Scientist: The target is a glyoxalase 2 domain containing protein from Lysobacter dokdonensis, and the binder is a 74-residue minibinder.

The target sequence is: MFAADVSKVAAFYRGVFAMRDIETGAGYVVLERDGFQLTVHGLRGERSANGAAREDTYLKVCFPVDNLAAVRREAASLGGELWAAEREWESDTRGFRACDGRDPEGNVFQAREPIAG

The starting binder is: NNSSNKKVTVEIEDYEDYFVVIISYGEFEIIAVFPKEGIKYLVKYVYMQVGNSLYRVRIVIEDGKIRARLRKVR

Computed backbone of the complex, before any changes:
Amino acid sequence: MFAADVSKVAAFYRGVFAMRDIETGAGYVVLERDGFQLTVHGLRGERSANGAAREDTYLKVCFPVDNLAAVRREAASLGGELWAAEREWESDTRGFRACDGRDPEGNVFQAREPIAG
Amino acid sequence: NNSSNKKVTVEIEDYEDYFVVIISYGEFEIIAVFPKEGIKYLVKYVYMQVGNSLYRVRIVIEDGKIRARLRKVR
């Protein structure tokens, strides 16, 4: 994922989703949890060239979390947001309660809390 | 690692207005959403890194049909 402020965005995923840094370089951070890796890159600042870039498609990363209420508090404290509780939904088939949110730069994520069996 | 564990999978959901491609590893997912309107032909690559392994999903939308191919590329 791209970020204007790599440190701030990386700190969000570290704090909210309990990820850890496994690599840091010039203009990027690699985060990891349970084998899954997320790379936060600096922006190129490029607006020219490609013209027909399509923004009508999007990617969303879905994370397992222990508690949606805790995610809501942590996201707010780190400059993002988990949507209001009224937007939560459950998947009984897959065994979780989910809510979408945004990081400090508006990238959308989904948090999924296991439903106790 | 690979003796008892999760693997990367790809699933396609075909909705009235959207294609949804779901790339899963355990409880983590990457979801790619493609509106059907305005897309005649599209090739998109989505990558997922798991440990030392890099997976690539090649997504092709052509003439209102979608296909996806998962490969471990590293």

What is the site like?

Colleague: It consists of strands and neighboring loops. The binder's third strand pairs through its backbone with the target's Y58, K60 and C62, while its fourth strand and the following loop pair with Q37 and G35. All structures and outcomes here are computed predictions, not assay measurements.

Scientist: What does F28V+M48I do to the binder?

Colleague: It is predicted to weaken binding, so the starting design stays. F28, on the third strand, rests against the target's R33, F36, F63 and P64, whereas valine reaches only F36. Position 48, on the fourth strand, touches F36 either way. Losing the broad aromatic ring is the likelier cause.

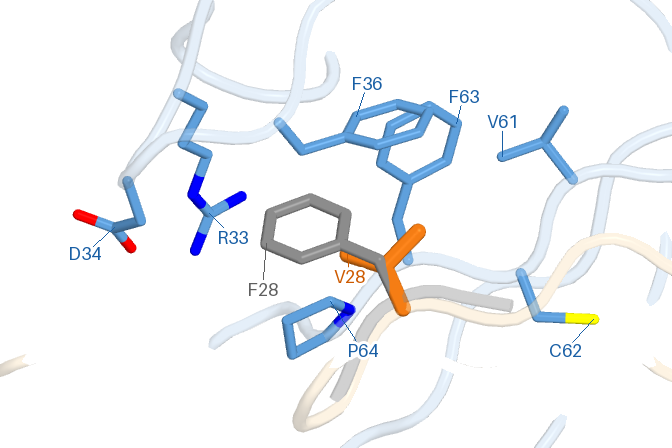
F28V near the target's R33, F36, F63 and P64, with the old side chain gray, the new one orange and target residues blue. Each close-up shows one of several predicted models, with close polar atoms joined by dashes; the text counts only contacts that most of the models share.

Scientist: And A32G+V50R?

Colleague: The predicted effect is negative. Binder position 32 only grazes the target's Y58 and L59, and position 50 stays marginal near G35. Contacts shift elsewhere, with the binder's V33 leaving the side of Y58 and G51 losing a hydrogen bond to Q37. Glycine may loosen the third strand.

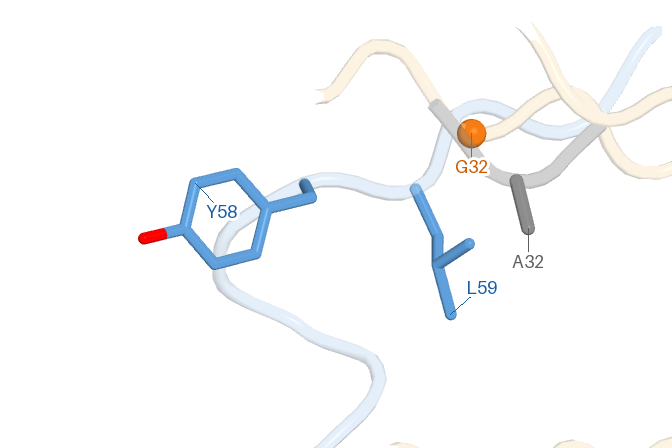
A32G beside the target's Y58 and L59.

Scientist: How does E27K+Q49E fare?

Colleague: It is predicted to improve binding and becomes the best design so far. Loop residue 27 still leans on the target's P64. On the fourth strand, E49 keeps the backbone bond to Q37 and adds a hydrogen bond to the target's T39, whose hydroxyl suits a carboxylate. Either replacement could be responsible, and both carry forward.

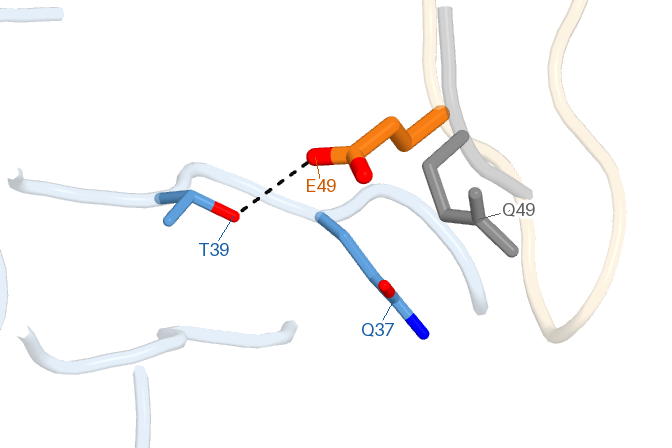
Q49E with the target's Q37 and T39.

Scientist: What about F28A+E49Q?

Colleague: That is computed to be strongly unfavorable, with no reliable binding arrangement left to inspect. Alanine removes the ring that covers the target's patch around F36 and F63, and glutamine removes the charge beside T39. The ring probably matters, as valine also suggests.

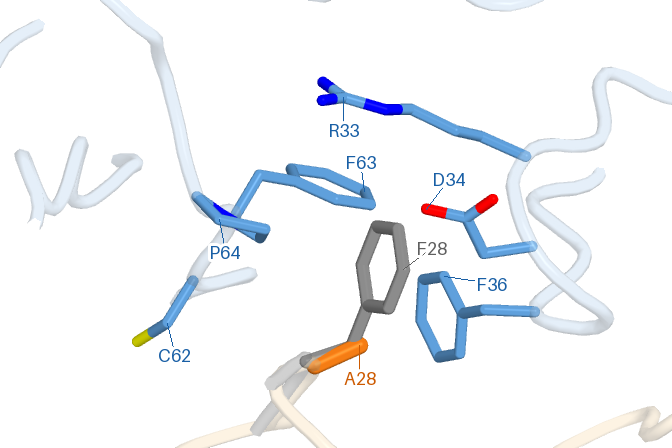
F28A near the target's R33, F36, F63 and P64.

Scientist: Suppose the mutant is K27I+E49H.

Colleague: The predicted effect is negative and large, and again the binder's placement is uncertain. It gives up the lysine on the target's P64 and the glutamate bonded to T39. Without dependable new contacts, the blame cannot be divided.

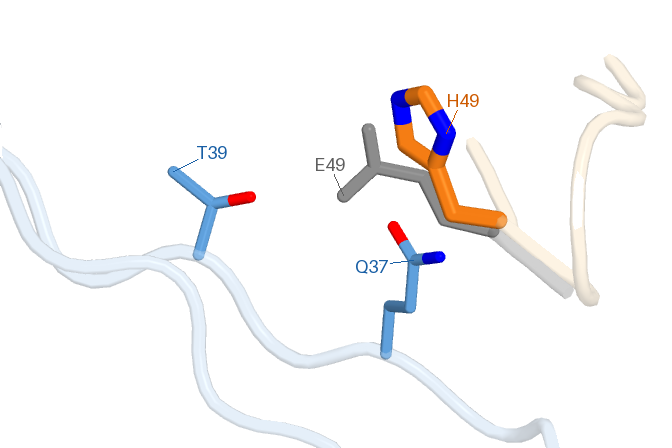
E49H by the target's Q37 and T39.

Scientist: What happens with E49W+G51S?

Colleague: It is predicted to impair binding. Tryptophan lies against the target's Q37 but makes no hydrogen bond to T39. Serine, in the loop, keeps glycine's backbone bonds to G35 and Q37. A bulky ring seems a poor substitute for glutamate on this polar surface.

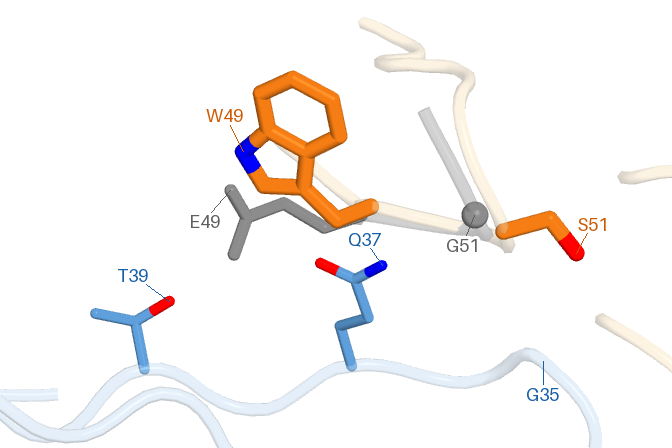
E49W+G51S with the target's G35, Q37 and T39.

Scientist: And I31M+V50E?

Colleague: This pair is predicted to weaken binding greatly. M31, on the third strand, keeps its backbone bond to the target's K60 and touches both K60 and C62. E50, like valine, merely brushes G35. The binder's V46 loses contact with L59, but these contacts hardly explain so large a drop.

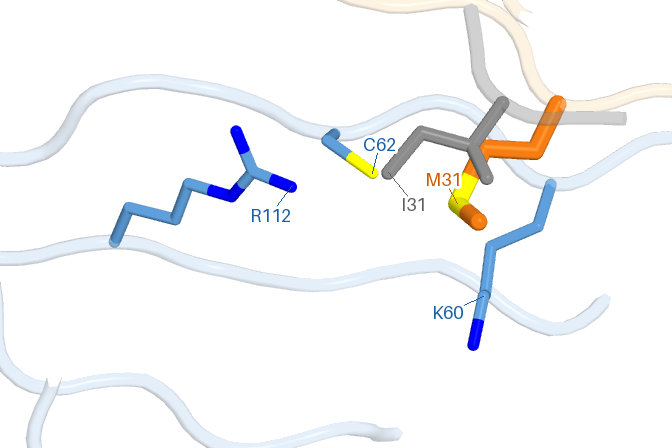
I31M among the target's K60, C62 and R112.

Scientist: Where does V33I+G51L lead?

Colleague: It is computed to be favorable, so both replacements join the best design so far. I33 keeps the backbone bond to the target's Y58 and adds side-chain contact that valine lacks in the preceding design. L51 keeps its backbone bonds and settles against G35, while the binder's N52 now hydrogen-bonds to Q37. The larger hydrophobic side chains plausibly fit more snugly, though their shares are unknown.

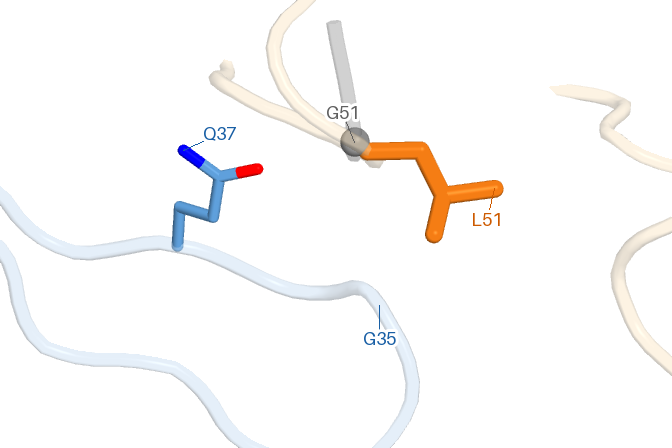
G51L beside the target's G35 and Q37.

Scientist: What does E49Q+K72R do?

Colleague: The predicted effect is negative. Position 72, on the sixth strand, has no lasting target contact either way. Q49 still bonds to the target's T39 and adds a side-chain bond to Q37, but the binder's N52 lets go of Q37. Reaching T39 is apparently not enough, so glutamate's charge or the N52 bonds may matter.

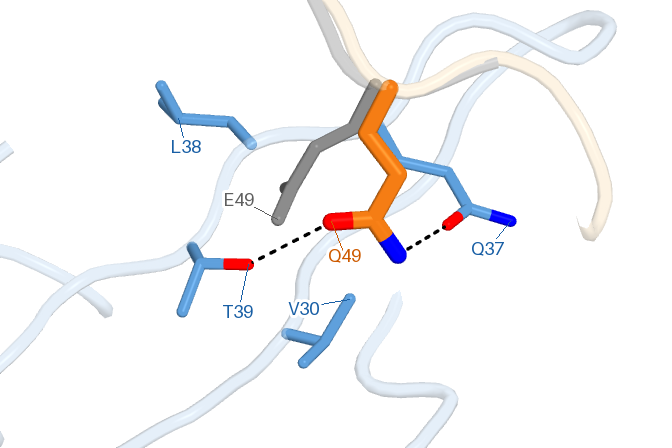
E49Q with the target's Q37, L38 and T39.

Scientist: How about E29M+L51M?

Colleague: The predicted effect is neutral, and neither is kept. On the third strand, M29 gives up salt bridges to the target's R94 and R112, but lies against R112 and still pairs with C62. M51 reproduces leucine's contacts. New packing, including the binder's I30 on L59 and I31 on K60, may offset the lost charge pairing.

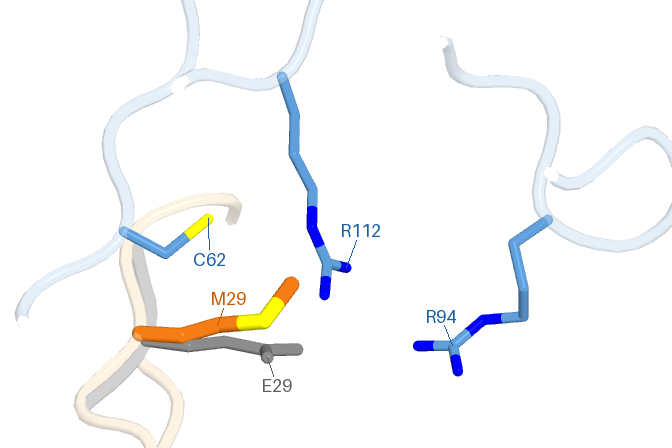
E29M near the target's C62, R94 and R112.

Scientist: And E49D+N52D?

Colleague: Together they are predicted to impair binding. D49 keeps the charge and the hold on the target's Q37, but seems too short to bond to T39. In the loop, D52 loses asparagine's bonds to Q37, perhaps because a carboxylate cannot donate hydrogen bonds as an amide can.

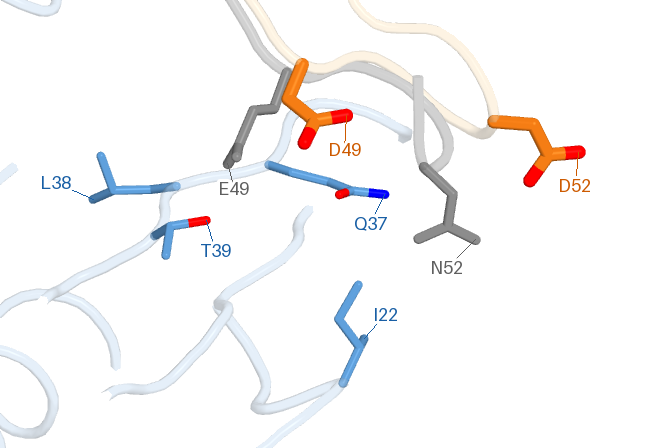
E49D+N52D around the target's Q37 and T39.

Scientist: What comes of I39K+K44R?

Colleague: Predicted binding is essentially unchanged, so the best design so far stands. The binder's loop position 39 stays clear of the target. On the fourth strand, R44 makes the same salt bridge to the target's D56 as lysine, as expected from another long, positive side chain.

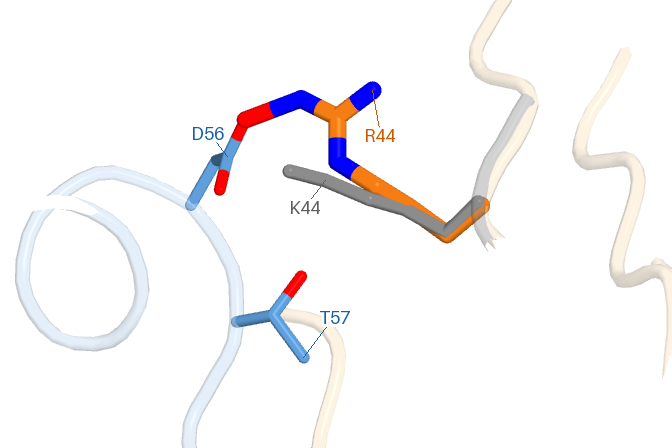
K44R beside the target's D56 and T57.

Scientist: Take E29D+E49Y.

Colleague: That is computed to be highly unfavorable. D29 retains the salt bridges to the target's R94 and R112 and the pairing with C62. Y49 stays on Q37 without bonding to T39, and the binder's N52 loses Q37. The visible damage centers on tyrosine, echoing tryptophan, though aspartate may contribute.

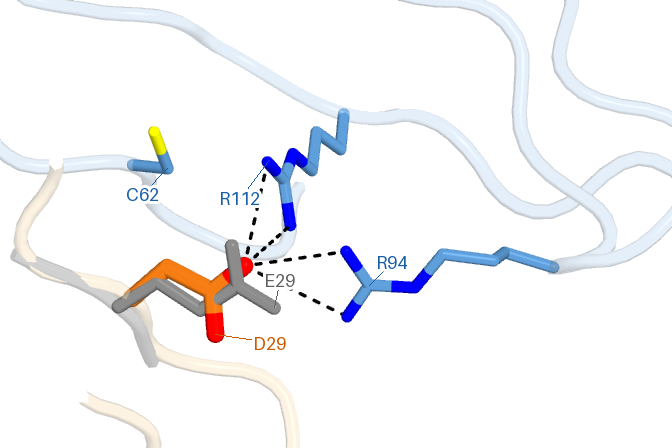
E29D near the target's C62, R94 and R112.

Scientist: What about I33P+E49Q?

Colleague: It is predicted to weaken binding. Proline has no backbone amide hydrogen and fits strands poorly, and P33 loses both the bond and the close contact with the target's Y58. Q49 keeps glutamate's contacts, but the binder's N52 again releases Q37. Either loss could count.

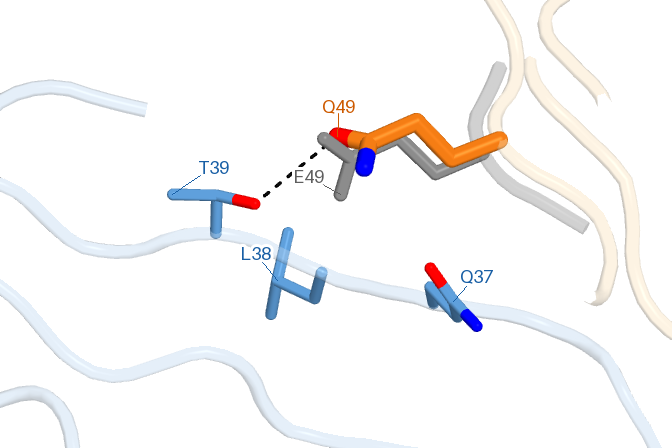
E49Q by the target's Q37, L38 and T39.

Scientist: And I33F+M48E?

Colleague: The predicted effect is strongly negative. F33 preserves isoleucine's contacts with the target's Y58, but E48 abandons F36. The binder's E49 also loses its backbone bond to Q37, and V46 leaves L59. A charge facing a hydrophobic surface probably dislodges the fourth strand, although phenylalanine is not cleared.

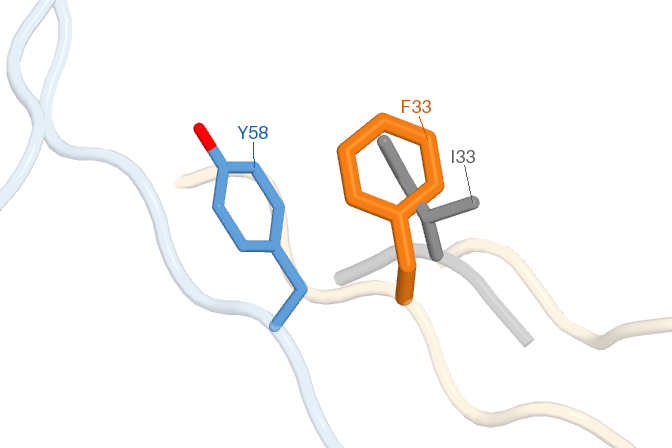
I33F beside the target's Y58.

Scientist: How does K27G+N52D do?

Colleague: It is computed to be unfavorable. Glycine has no side chain to rest on the target's P64, and D52 only skims Q37 where asparagine bonds to it. Both loops lose some grip, which likely accounts for the result.

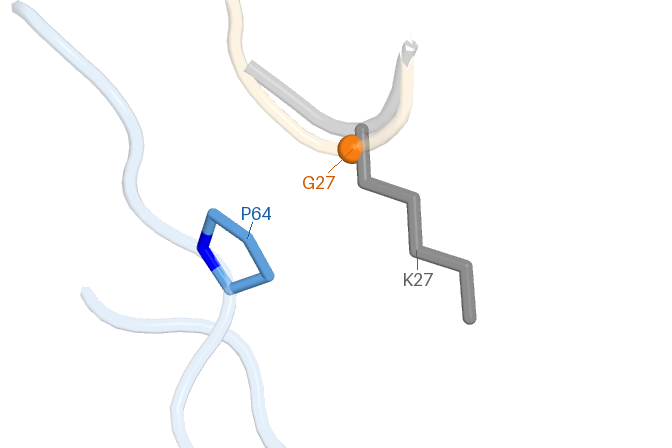
K27G next to the target's P64.

Scientist: And K27R+K44E?

Colleague: The predicted effect is about neutral, and it is not adopted. R27 still rests on the target's P64, though close to the like-charged R33. E44 loses the salt bridge to D56, which suggests that this bridge contributes little.

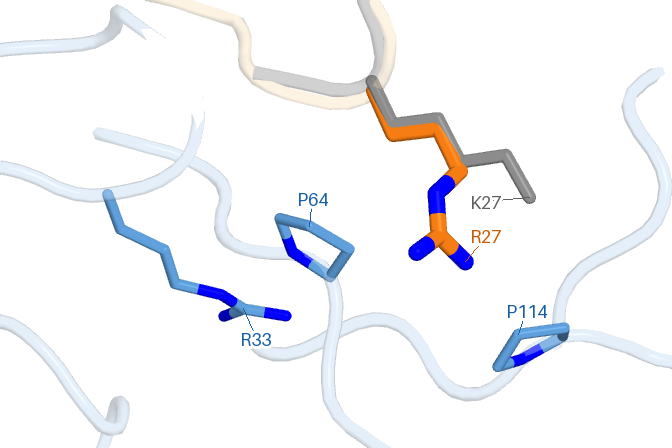
K27R near the target's R33, P64 and P114.

Scientist: Which design is best overall?

Colleague: The one carrying E27K+V33I+Q49E+G51L. It is predicted to bind far better than the start, with a confidently modelled interface.

Its sequence is: NNSSNKKVTVEIEDYEDYFVVIISYGKFEIIAIFPKEGIKYLVKYVYMEVLNSLYRVRIVIEDGKIRARLRKVR

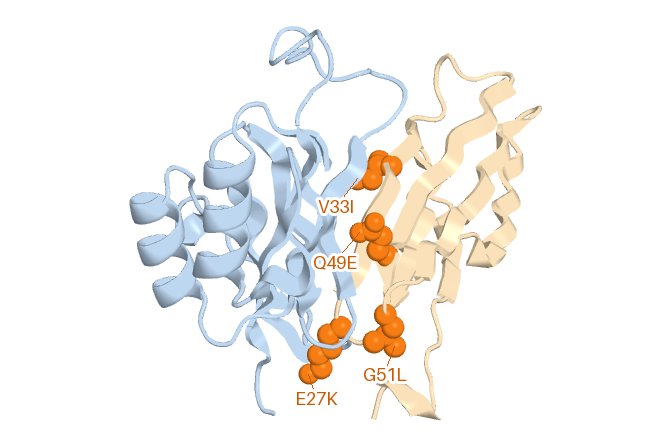
The whole final complex, with the target pale blue, the binder pale orange and side chains that differ from the start as orange spheres.

Scientist: So what does this target want from a binder?

Colleague: The predictions favor intact backbone pairing, from binder positions 29, 31 and 33 to the target's C62, K60 and Y58, and from 49 and 51 to Q37 and G35. They favor hydrophobic cover as well: phenylalanine at 28 over F36 and F63, methionine at 48 on F36, isoleucine at 31 and 33, and leucine or methionine at 51. Near the target's Q37 and T39 they prefer glutamate at 49 and asparagine at 52, and on P64 a long side chain such as lysine or arginine at 27. The salt bridges from 29 and 44 look negotiable.

Since the replacements come in pairs, the cautions are inferences too. The predictions disfavor shrinking 27 or 28, glycine or proline within the third strand, a charge at 48 or 50, rings or a shorter acid at 49, and aspartate at 52.